User: The target is a SinR family protein from Pseudomonas, possibly a single domain of it, and the binder is a 76-residue minibinder.

Target: MRLYQITYGGGKPQECPSLFERIKGYGTWCQAMDSTWIIVTQETAVQIRDNLRDVMDREDGLLVTRLHGEAAWKGLPTEVTQWLKT

Starting design: MSERERRFYQSLRNILEFARESGDPEFLREIERAAARAMRRFESLSPEERERYADKYTSAFTNYAVRSWMERAAAS

Co-folded model of the target and the binder:
């Protein structure tokens, strides 16, 4: 299994609802920021890019980056997950 | 079972496999416990509630697991 960050650079992501539905199709997903998702899949970054670009406008940008561990964050939305800790 | 419900269960399997492959037994144990709690809570819902909230459960569990993994990677 591989961890990927996906970033959409095509303006407002709500203008491409088919993109979000296809991202959810990987099964394991969360929306980290308005235009940023994290997924877990066995596919390669190239396979993910190719799958997602099919539902995007040709002028839209897409970045798929595999995450390898070192990361830092600030001010990201936090879901209430207390039931997951107990 | 609906597509959204199948995706929730798939998210549990994918993240458990990711945790097993990490080589961190403490992380795996944490994810096993969280997955069991998430599954029990989801299965206590009515069929209508499962369909309504499946995406929220998927996103919440994925977010939890990713942040836990990154915190452990930063602490090592």
């Amino acid at each position: 299994m591989r961890l990927y960050q996906i970033t959409y650079g095509g303006g407002k992501p709500q203008e491409c609802p088919s993109l979000f539905e296809r991202i959810k199709g990987y099964g394991t997903w969360c929306q980290a920021m308005d235009s940023t998702w994290i997924i877990v899949t066995q596919e390669t970054a190239v396979q993910i890019r190719d799958n997602l670009r099919d539902v995007m406008d040709r002028e839209d940008g897409l970045l798929v980056t595999r995450l390898h561990g070192e990361a830092a964050w600030k001010g990201l939305p936090t879901e209430v997950t207390q039931w997951l800790k107990t | 079972m609906s597509e959204r419900e199948r995706r929730f269960y798939q998210s549990l399997r994918n993240i458990l496999e990711f945790a097993r492959e990490s080589g961190d037994p403490e992380f795996l144990r944490e994810i096993e416990r969280a997955a069991a709690r998430a599954m029990r809570r989801f299965e206590s819902l009515s069929p209508e509630e499962r369909e309504r909230y499946a995406d929220k459960y998927t996103s919440a569990f994925t977010n939890y697991a990713v942040r836990s993994w990154m915190e452990r990677a930063a602490a090592s």

How does the binder sit?

Advisor: The structures and effects described here come from a structural model, so they are likely but unverified predictions. The binder's first helix lies against the target's Met1, Leu3 and Thr28, and its second against Trp83 and Leu84. The third crosses the target's Trp29 and Cys30 and reaches the loops around Gly69, Trp73 and Thr78.

User: What does E71W do in the first trial?

Advisor: Predicted affinity holds steady. The binder's Glu71 rests against the target's Trp73, whereas tryptophan finds no lasting partner. The binder's Arg67 picks up Trp73, perhaps compensating. The substitution is not kept.

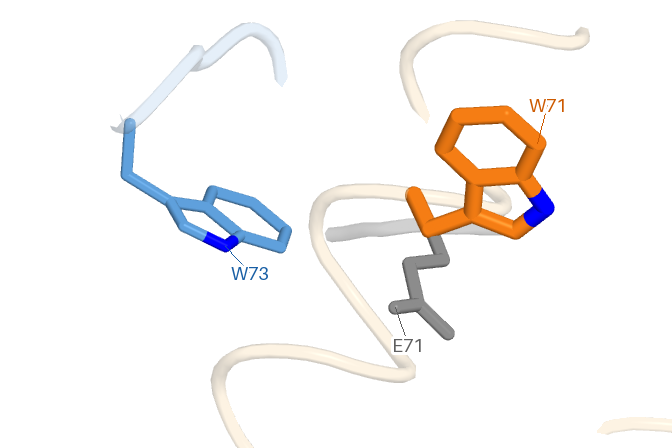
E71W beside the target's Trp73, with the old side chain gray, the new one orange and target residues blue. Each close-up shows one of several predicted models, with close polar atoms joined by dashes; the text goes by what most predictions agree on, which may be fewer bonds.

User: And Y64M?

Advisor: It comes out level in the prediction, so Tyr64 stays. Methionine trades the ring's contacts with the target's Leu84 and Lys85 for one with Thr81, apparently an even exchange.

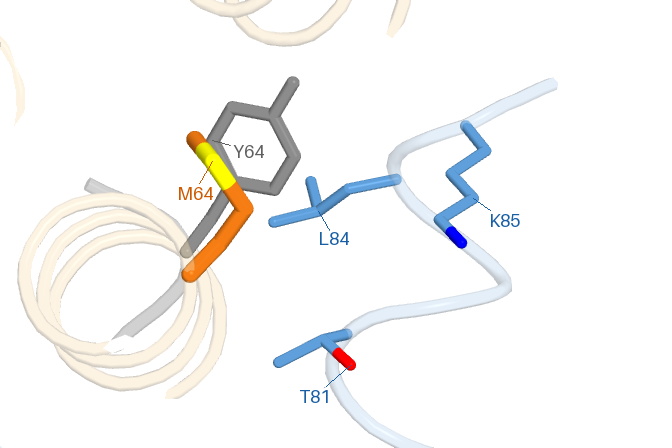
Y64M with the target's Thr81, Leu84 and Lys85.

User: What about Q10R?

Advisor: Computed binding hardly moves. The binder's Gln10 only grazes the target's Thr28, while arginine hydrogen-bonds to the backbone of Gly25. Exposed hydrogen bonds compete with water, which may be why this adds nothing. Glutamine stays.

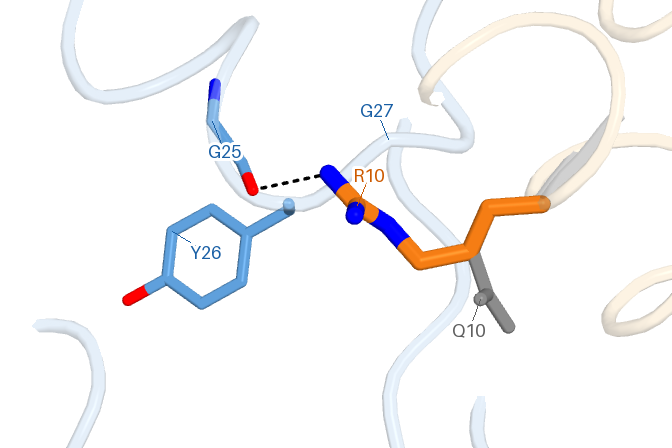
Q10R with the target's Gly25, Tyr26 and Gly27.

User: How does D55T fare?

Advisor: There is no real predicted change, and Asp55 remains. Threonine gives up its salt bridge with the target's Lys24 and only brushes Trp29. The bridge seems dispensable, though new contacts by the binder's Arg67 and Trp69 may offset its loss.

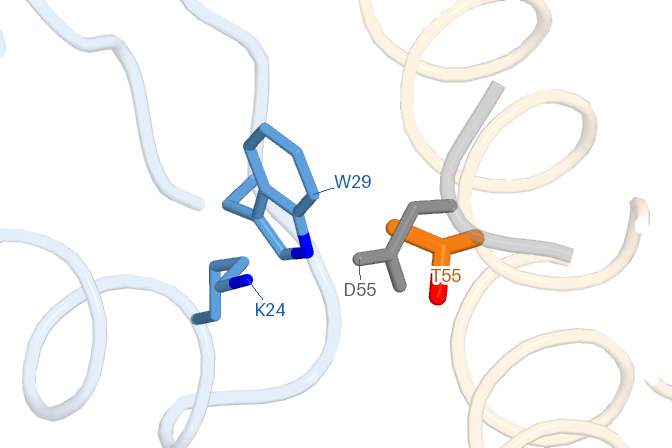
D55T with the target's Lys24 and Trp29.

User: And T58Y?

Advisor: That is a large predicted loss. The binder's Thr58 sits against the target's Trp29, and with tyrosine the model cannot place the binder reliably. The ring is probably too bulky here.

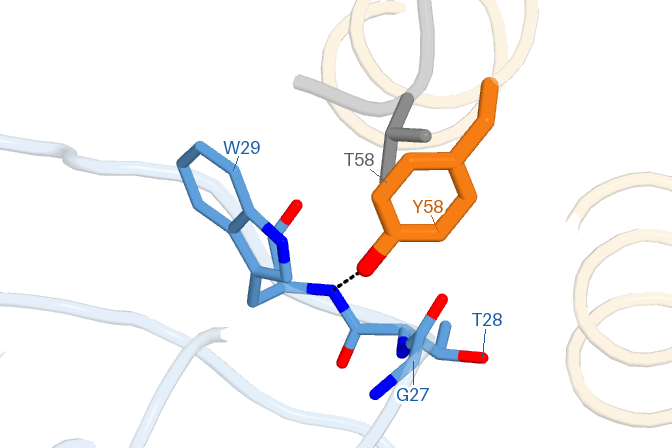
T58Y with the target's Gly27, Thr28 and Trp29.

User: What happens with S11T/N14D/I15N/E71Y?

Advisor: Predicted affinity falls sharply, and the binding mode becomes uncertain. The binder's Ser11, Asn14 and Ile15 all meet the target's Thr28, Asn14 through a hydrogen bond. Adding charge and removing a hydrophobic side chain there may be costly, but no single substitution can be blamed.

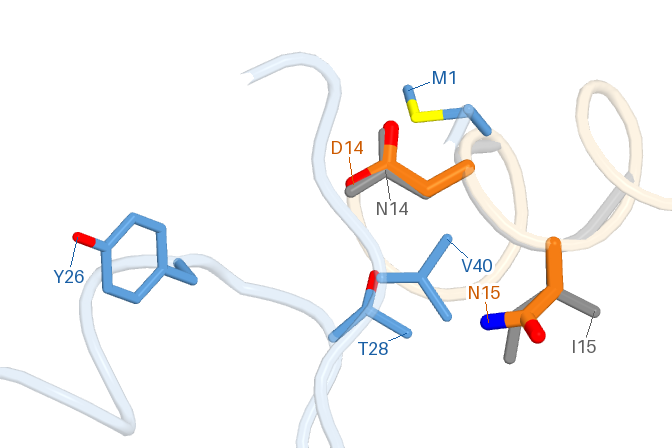
N14D and I15N, laid onto the earlier design's pose, with the target's Met1, Tyr26, Thr28 and Val40.

User: What does E21Y do?

Advisor: It comes out behind in the prediction. The binder's Glu21 hydrogen-bonds to the backbone of the target's Met1, and tyrosine makes no lasting contact. A carboxylate plausibly suits the start of the target chain better than a ring does.

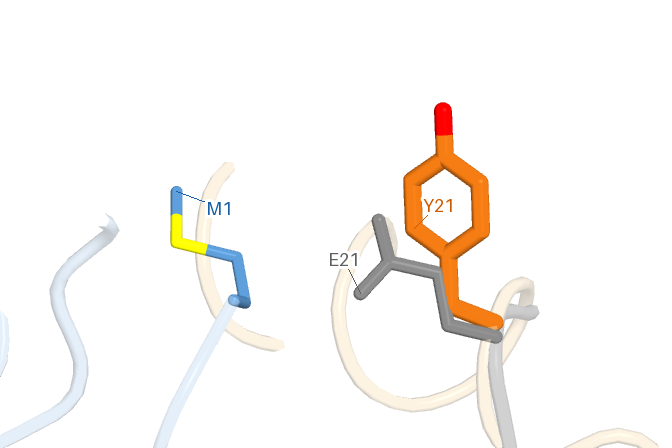
E21Y with the target's Met1.

User: And S11D/D55R/F61V/T62V?

Advisor: Computed binding goes far down, with no dependable placement. Valine cannot reproduce a hydroxyl's hydrogen bond, and the binder's Thr62 bonds to the backbone of the target's Trp29. Arg55 could also repel the target's Lys24. Either might contribute, as might the other substitutions.

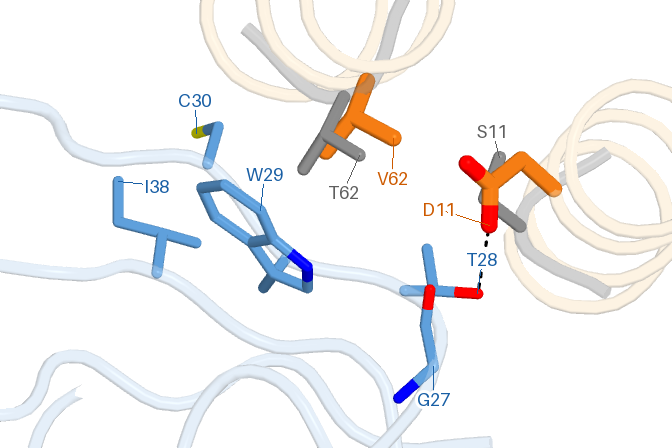
T62V and S11D with the target's Gly27, Thr28, Trp29, Cys30 and Ile38.

User: How about E21V/T58L/A60N/R67Y?

Advisor: The predicted loss is large, and the docking is unresolved. The set removes the binder's Glu21, which bonds to the target's Met1, and Arg67, which bonds to Pro77 and Thr78. It also alters residues facing the target's Trp29 and Glu79, so the cause is unclear.

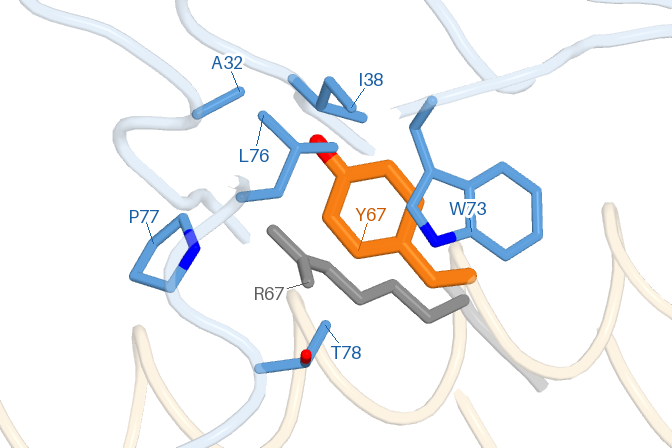
R67Y with the target's Ala32, Ile38, Trp73, Leu76, Pro77 and Thr78.

User: What does W69F do?

Advisor: Predicted affinity rises, making this the best design so far. The binder's Trp69 meets only the target's Gly69, whereas phenylalanine also reaches Leu3 and His68. The smaller ring seems to fit better between strand and loop.

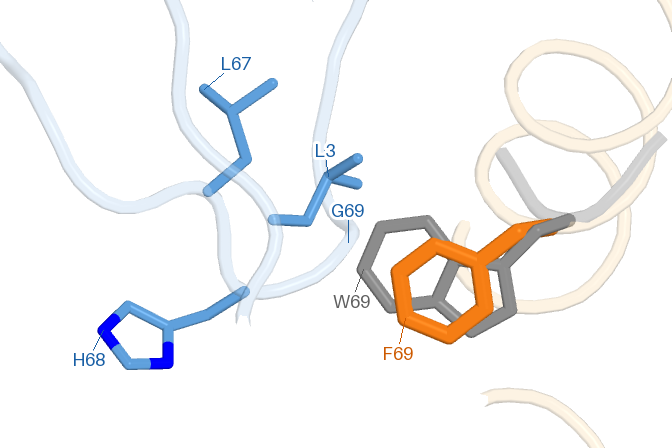
W69F with the target's Leu3, Leu67, His68 and Gly69.

User: And Q10L/T58I/F69Y/M70F on top of that?

Advisor: This comes out ahead in the prediction, and all four substitutions carry forward. The binder's Phe70 keeps methionine's contacts with the target's Leu67, Ala71 and Trp73 and adds Leu3, Gly69 and Glu70. Among the other binder residues, Tyr69 retains the target's Leu3, Ile58 retains Trp29, and Leu10 skims Tyr26 through Thr28. A broad ring filling a largely nonpolar patch is an appealing explanation, but Phe70 is never tested alone.

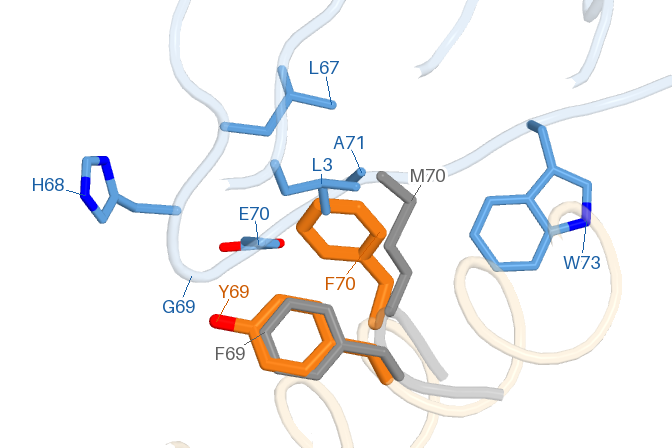
M70F and F69Y with the target's Leu3, Leu67, His68, Gly69, Glu70, Ala71 and Trp73.

User: What about E71H?

Advisor: It ties with the best design so far in the prediction, so Glu71 stays. Histidine, like tryptophan, fails to hold the target's Trp73. The binder's Arg67 also loses its hydrogen bond to the target's Thr78, at no evident cost.

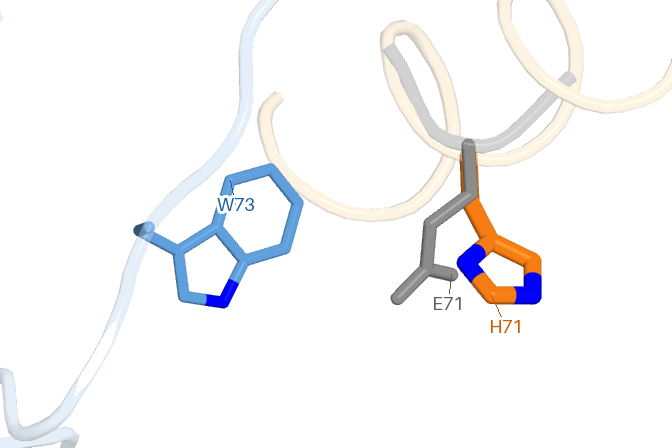
E71H with the target's Trp73.

User: And R7Y/N14S/F18Y/K56R?

Advisor: Computed binding goes down steeply. The binder's Ser14 loses asparagine's hydrogen bond to the target's Thr28, and Tyr7 loosens against Gly27. Its Tyr18 adds the target's Val40, and Arg56 brushes Glu79. A weakened first helix is a plausible cause, though the effects cannot be separated.

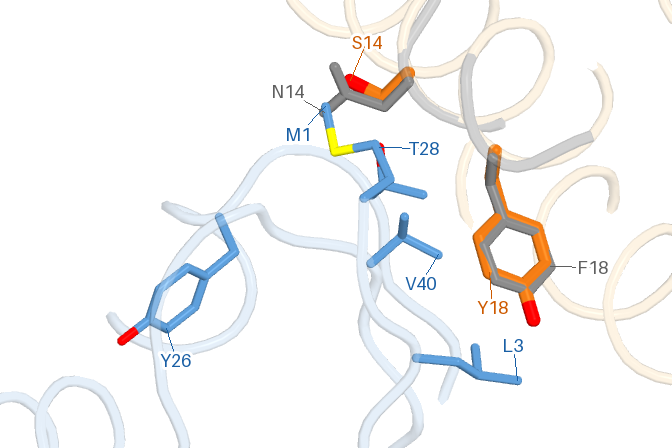
F18Y and N14S with the target's Met1, Leu3, Tyr26, Thr28 and Val40.

User: What does R67E do?

Advisor: It comes out far behind in the prediction. Glutamate still touches the target's Trp73 and gains a salt bridge with Lys85, but loses the hydrogen bond to Thr78. That bond also vanishes harmlessly with E71H, so the reversed charge may matter more, since arginine suits aromatic faces and backbone carbonyls.

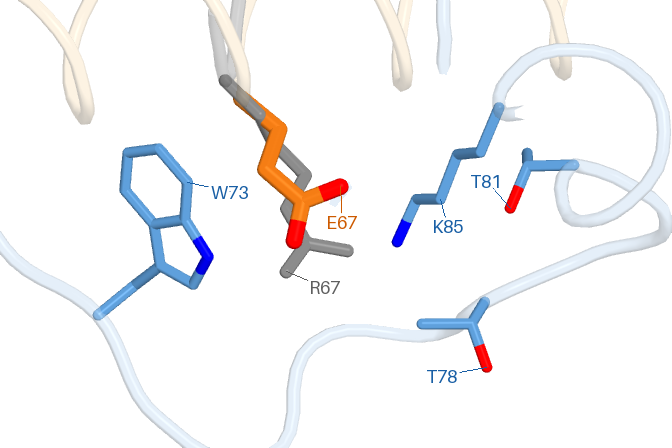
R67E with the target's Trp73, Thr78, Thr81 and Lys85.

User: And L10R?

Advisor: Predicted affinity falls. Both side chains only skim the target's Tyr26 through Thr28, with arginine also brushing Gly25, so their contacts explain little. Since arginine earlier matches glutamine, leucine may be modestly better than either.

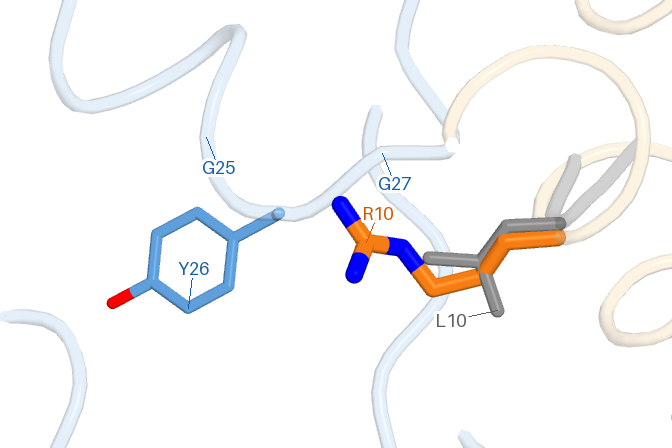
L10R with the target's Gly25, Tyr26 and Gly27.

User: How does R7A/L10V/E21S/R41Q fare?

Advisor: It brings a heavy predicted loss. Every side chain gets shorter: the binder's Ser21 loses the hydrogen bond to the target's Met1, Gln41 leaves Trp83, and Ala7 and Val10 make only faint contact. These losses probably add up.

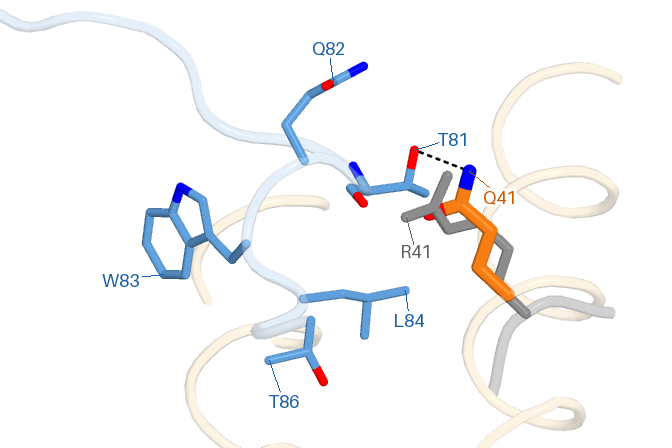
R41Q with the target's Thr81, Gln82, Trp83, Leu84 and Thr86.

User: What about K56E?

Advisor: Computed binding goes up, and this becomes the best design so far. Neither side chain touches the target steadily, so direct contacts do not explain it. Elsewhere, the binder's Tyr64 gains the target's Val80 and Arg67 bonds to the backbone of Thr78, suggesting that the third helix settles a little differently.

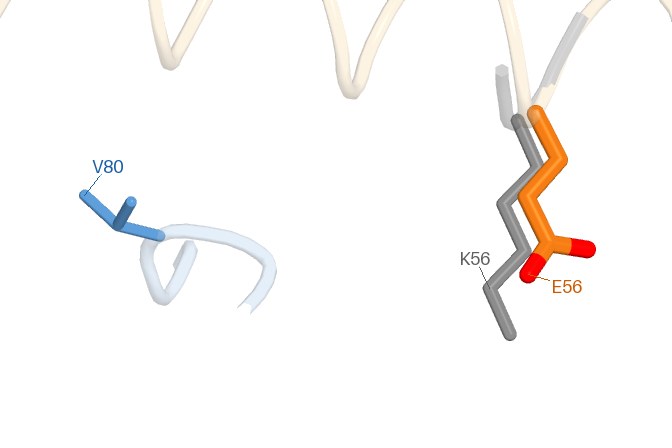
K56E with the target's Val80.

User: And R37F/R41L/Y64Q/A73S?

Advisor: Predicted affinity falls a long way. The binder's Phe37 lacks arginine's hydrogen bonds to the backbone of the target's Leu84 and Thr86, and Gln64 trades Val80, Leu84 and Lys85 for Thr81. Leu41 keeps the target's Trp83, and Ser73 adds a bond to Gly69. The grip on the target's C-terminal end probably weakens, though no substitution is isolated.

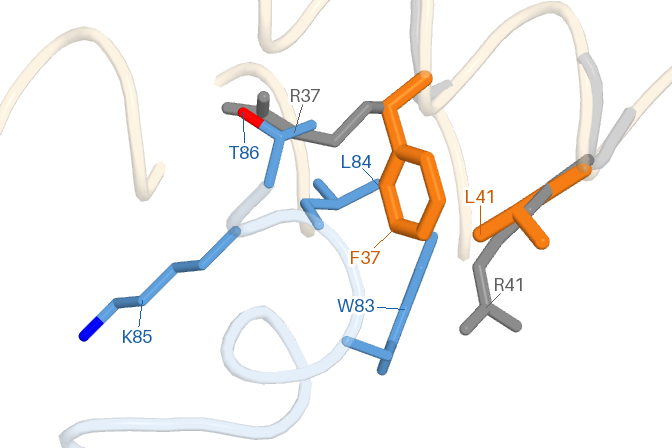
R37F and R41L with the target's Trp83, Leu84, Lys85 and Thr86.

User: What does D55P do?

Advisor: It is a predicted loss, so Asp55 stays. Proline keeps contact with the target's Trp29 but drops the salt bridge with Lys24. Threonine loses that bridge without penalty, so proline's rigid backbone disturbing the helix is the likelier cause.

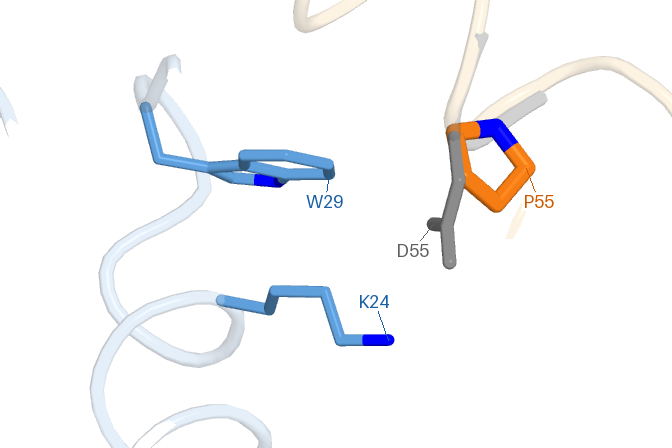
D55P with the target's Lys24 and Trp29.

User: Which design is best overall?

Advisor: The one carrying Q10L/K56E/T58I/W69Y/M70F, which comes out far ahead of the start in the prediction, with a confidently modelled interface.

Final design: MSERERRFYLSLRNILEFARESGDPEFLREIERAAARAMRRFESLSPEERERYADEYISAFTNYAVRSYFERAAAS

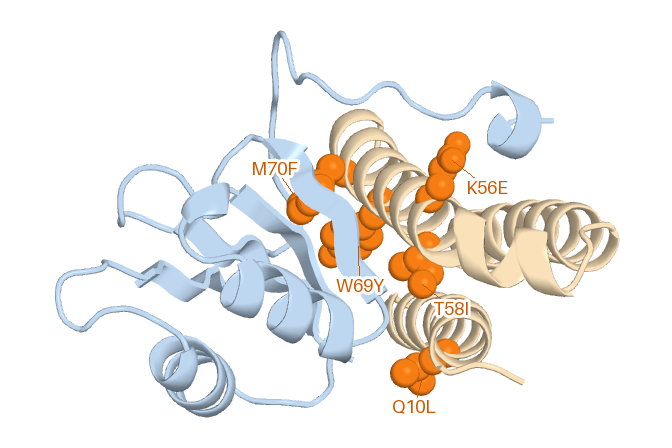
The final complex, with the target pale blue, the binder pale orange and side chains that differ from the start as orange spheres.

User: What does this target want from a binder?

Advisor: The predictions favor aromatic rings at binder positions 69 and 70, against the target's Leu3 and its Leu67 to Trp73 loop, with phenylalanine preferred to tryptophan at 69. They favor the binder's Arg67 beside the target's Trp73 and Thr78, Glu21 at Met1, and a compact threonine or isoleucine at 58 against Trp29. Leu10 and Glu56 are also favored, for less clear reasons.

The binder's Asn14, Thr62, Arg37 and Arg41 look worth keeping for their contacts with the target's Thr28, Trp29 and C-terminal end, although they change only in groups. Binder positions 64 and 71 tolerate some variation. The predictions argue against tyrosine at 21 or 58, glutamate at 67 and proline at 55, and show that a new hydrogen bond or salt bridge need not improve a design.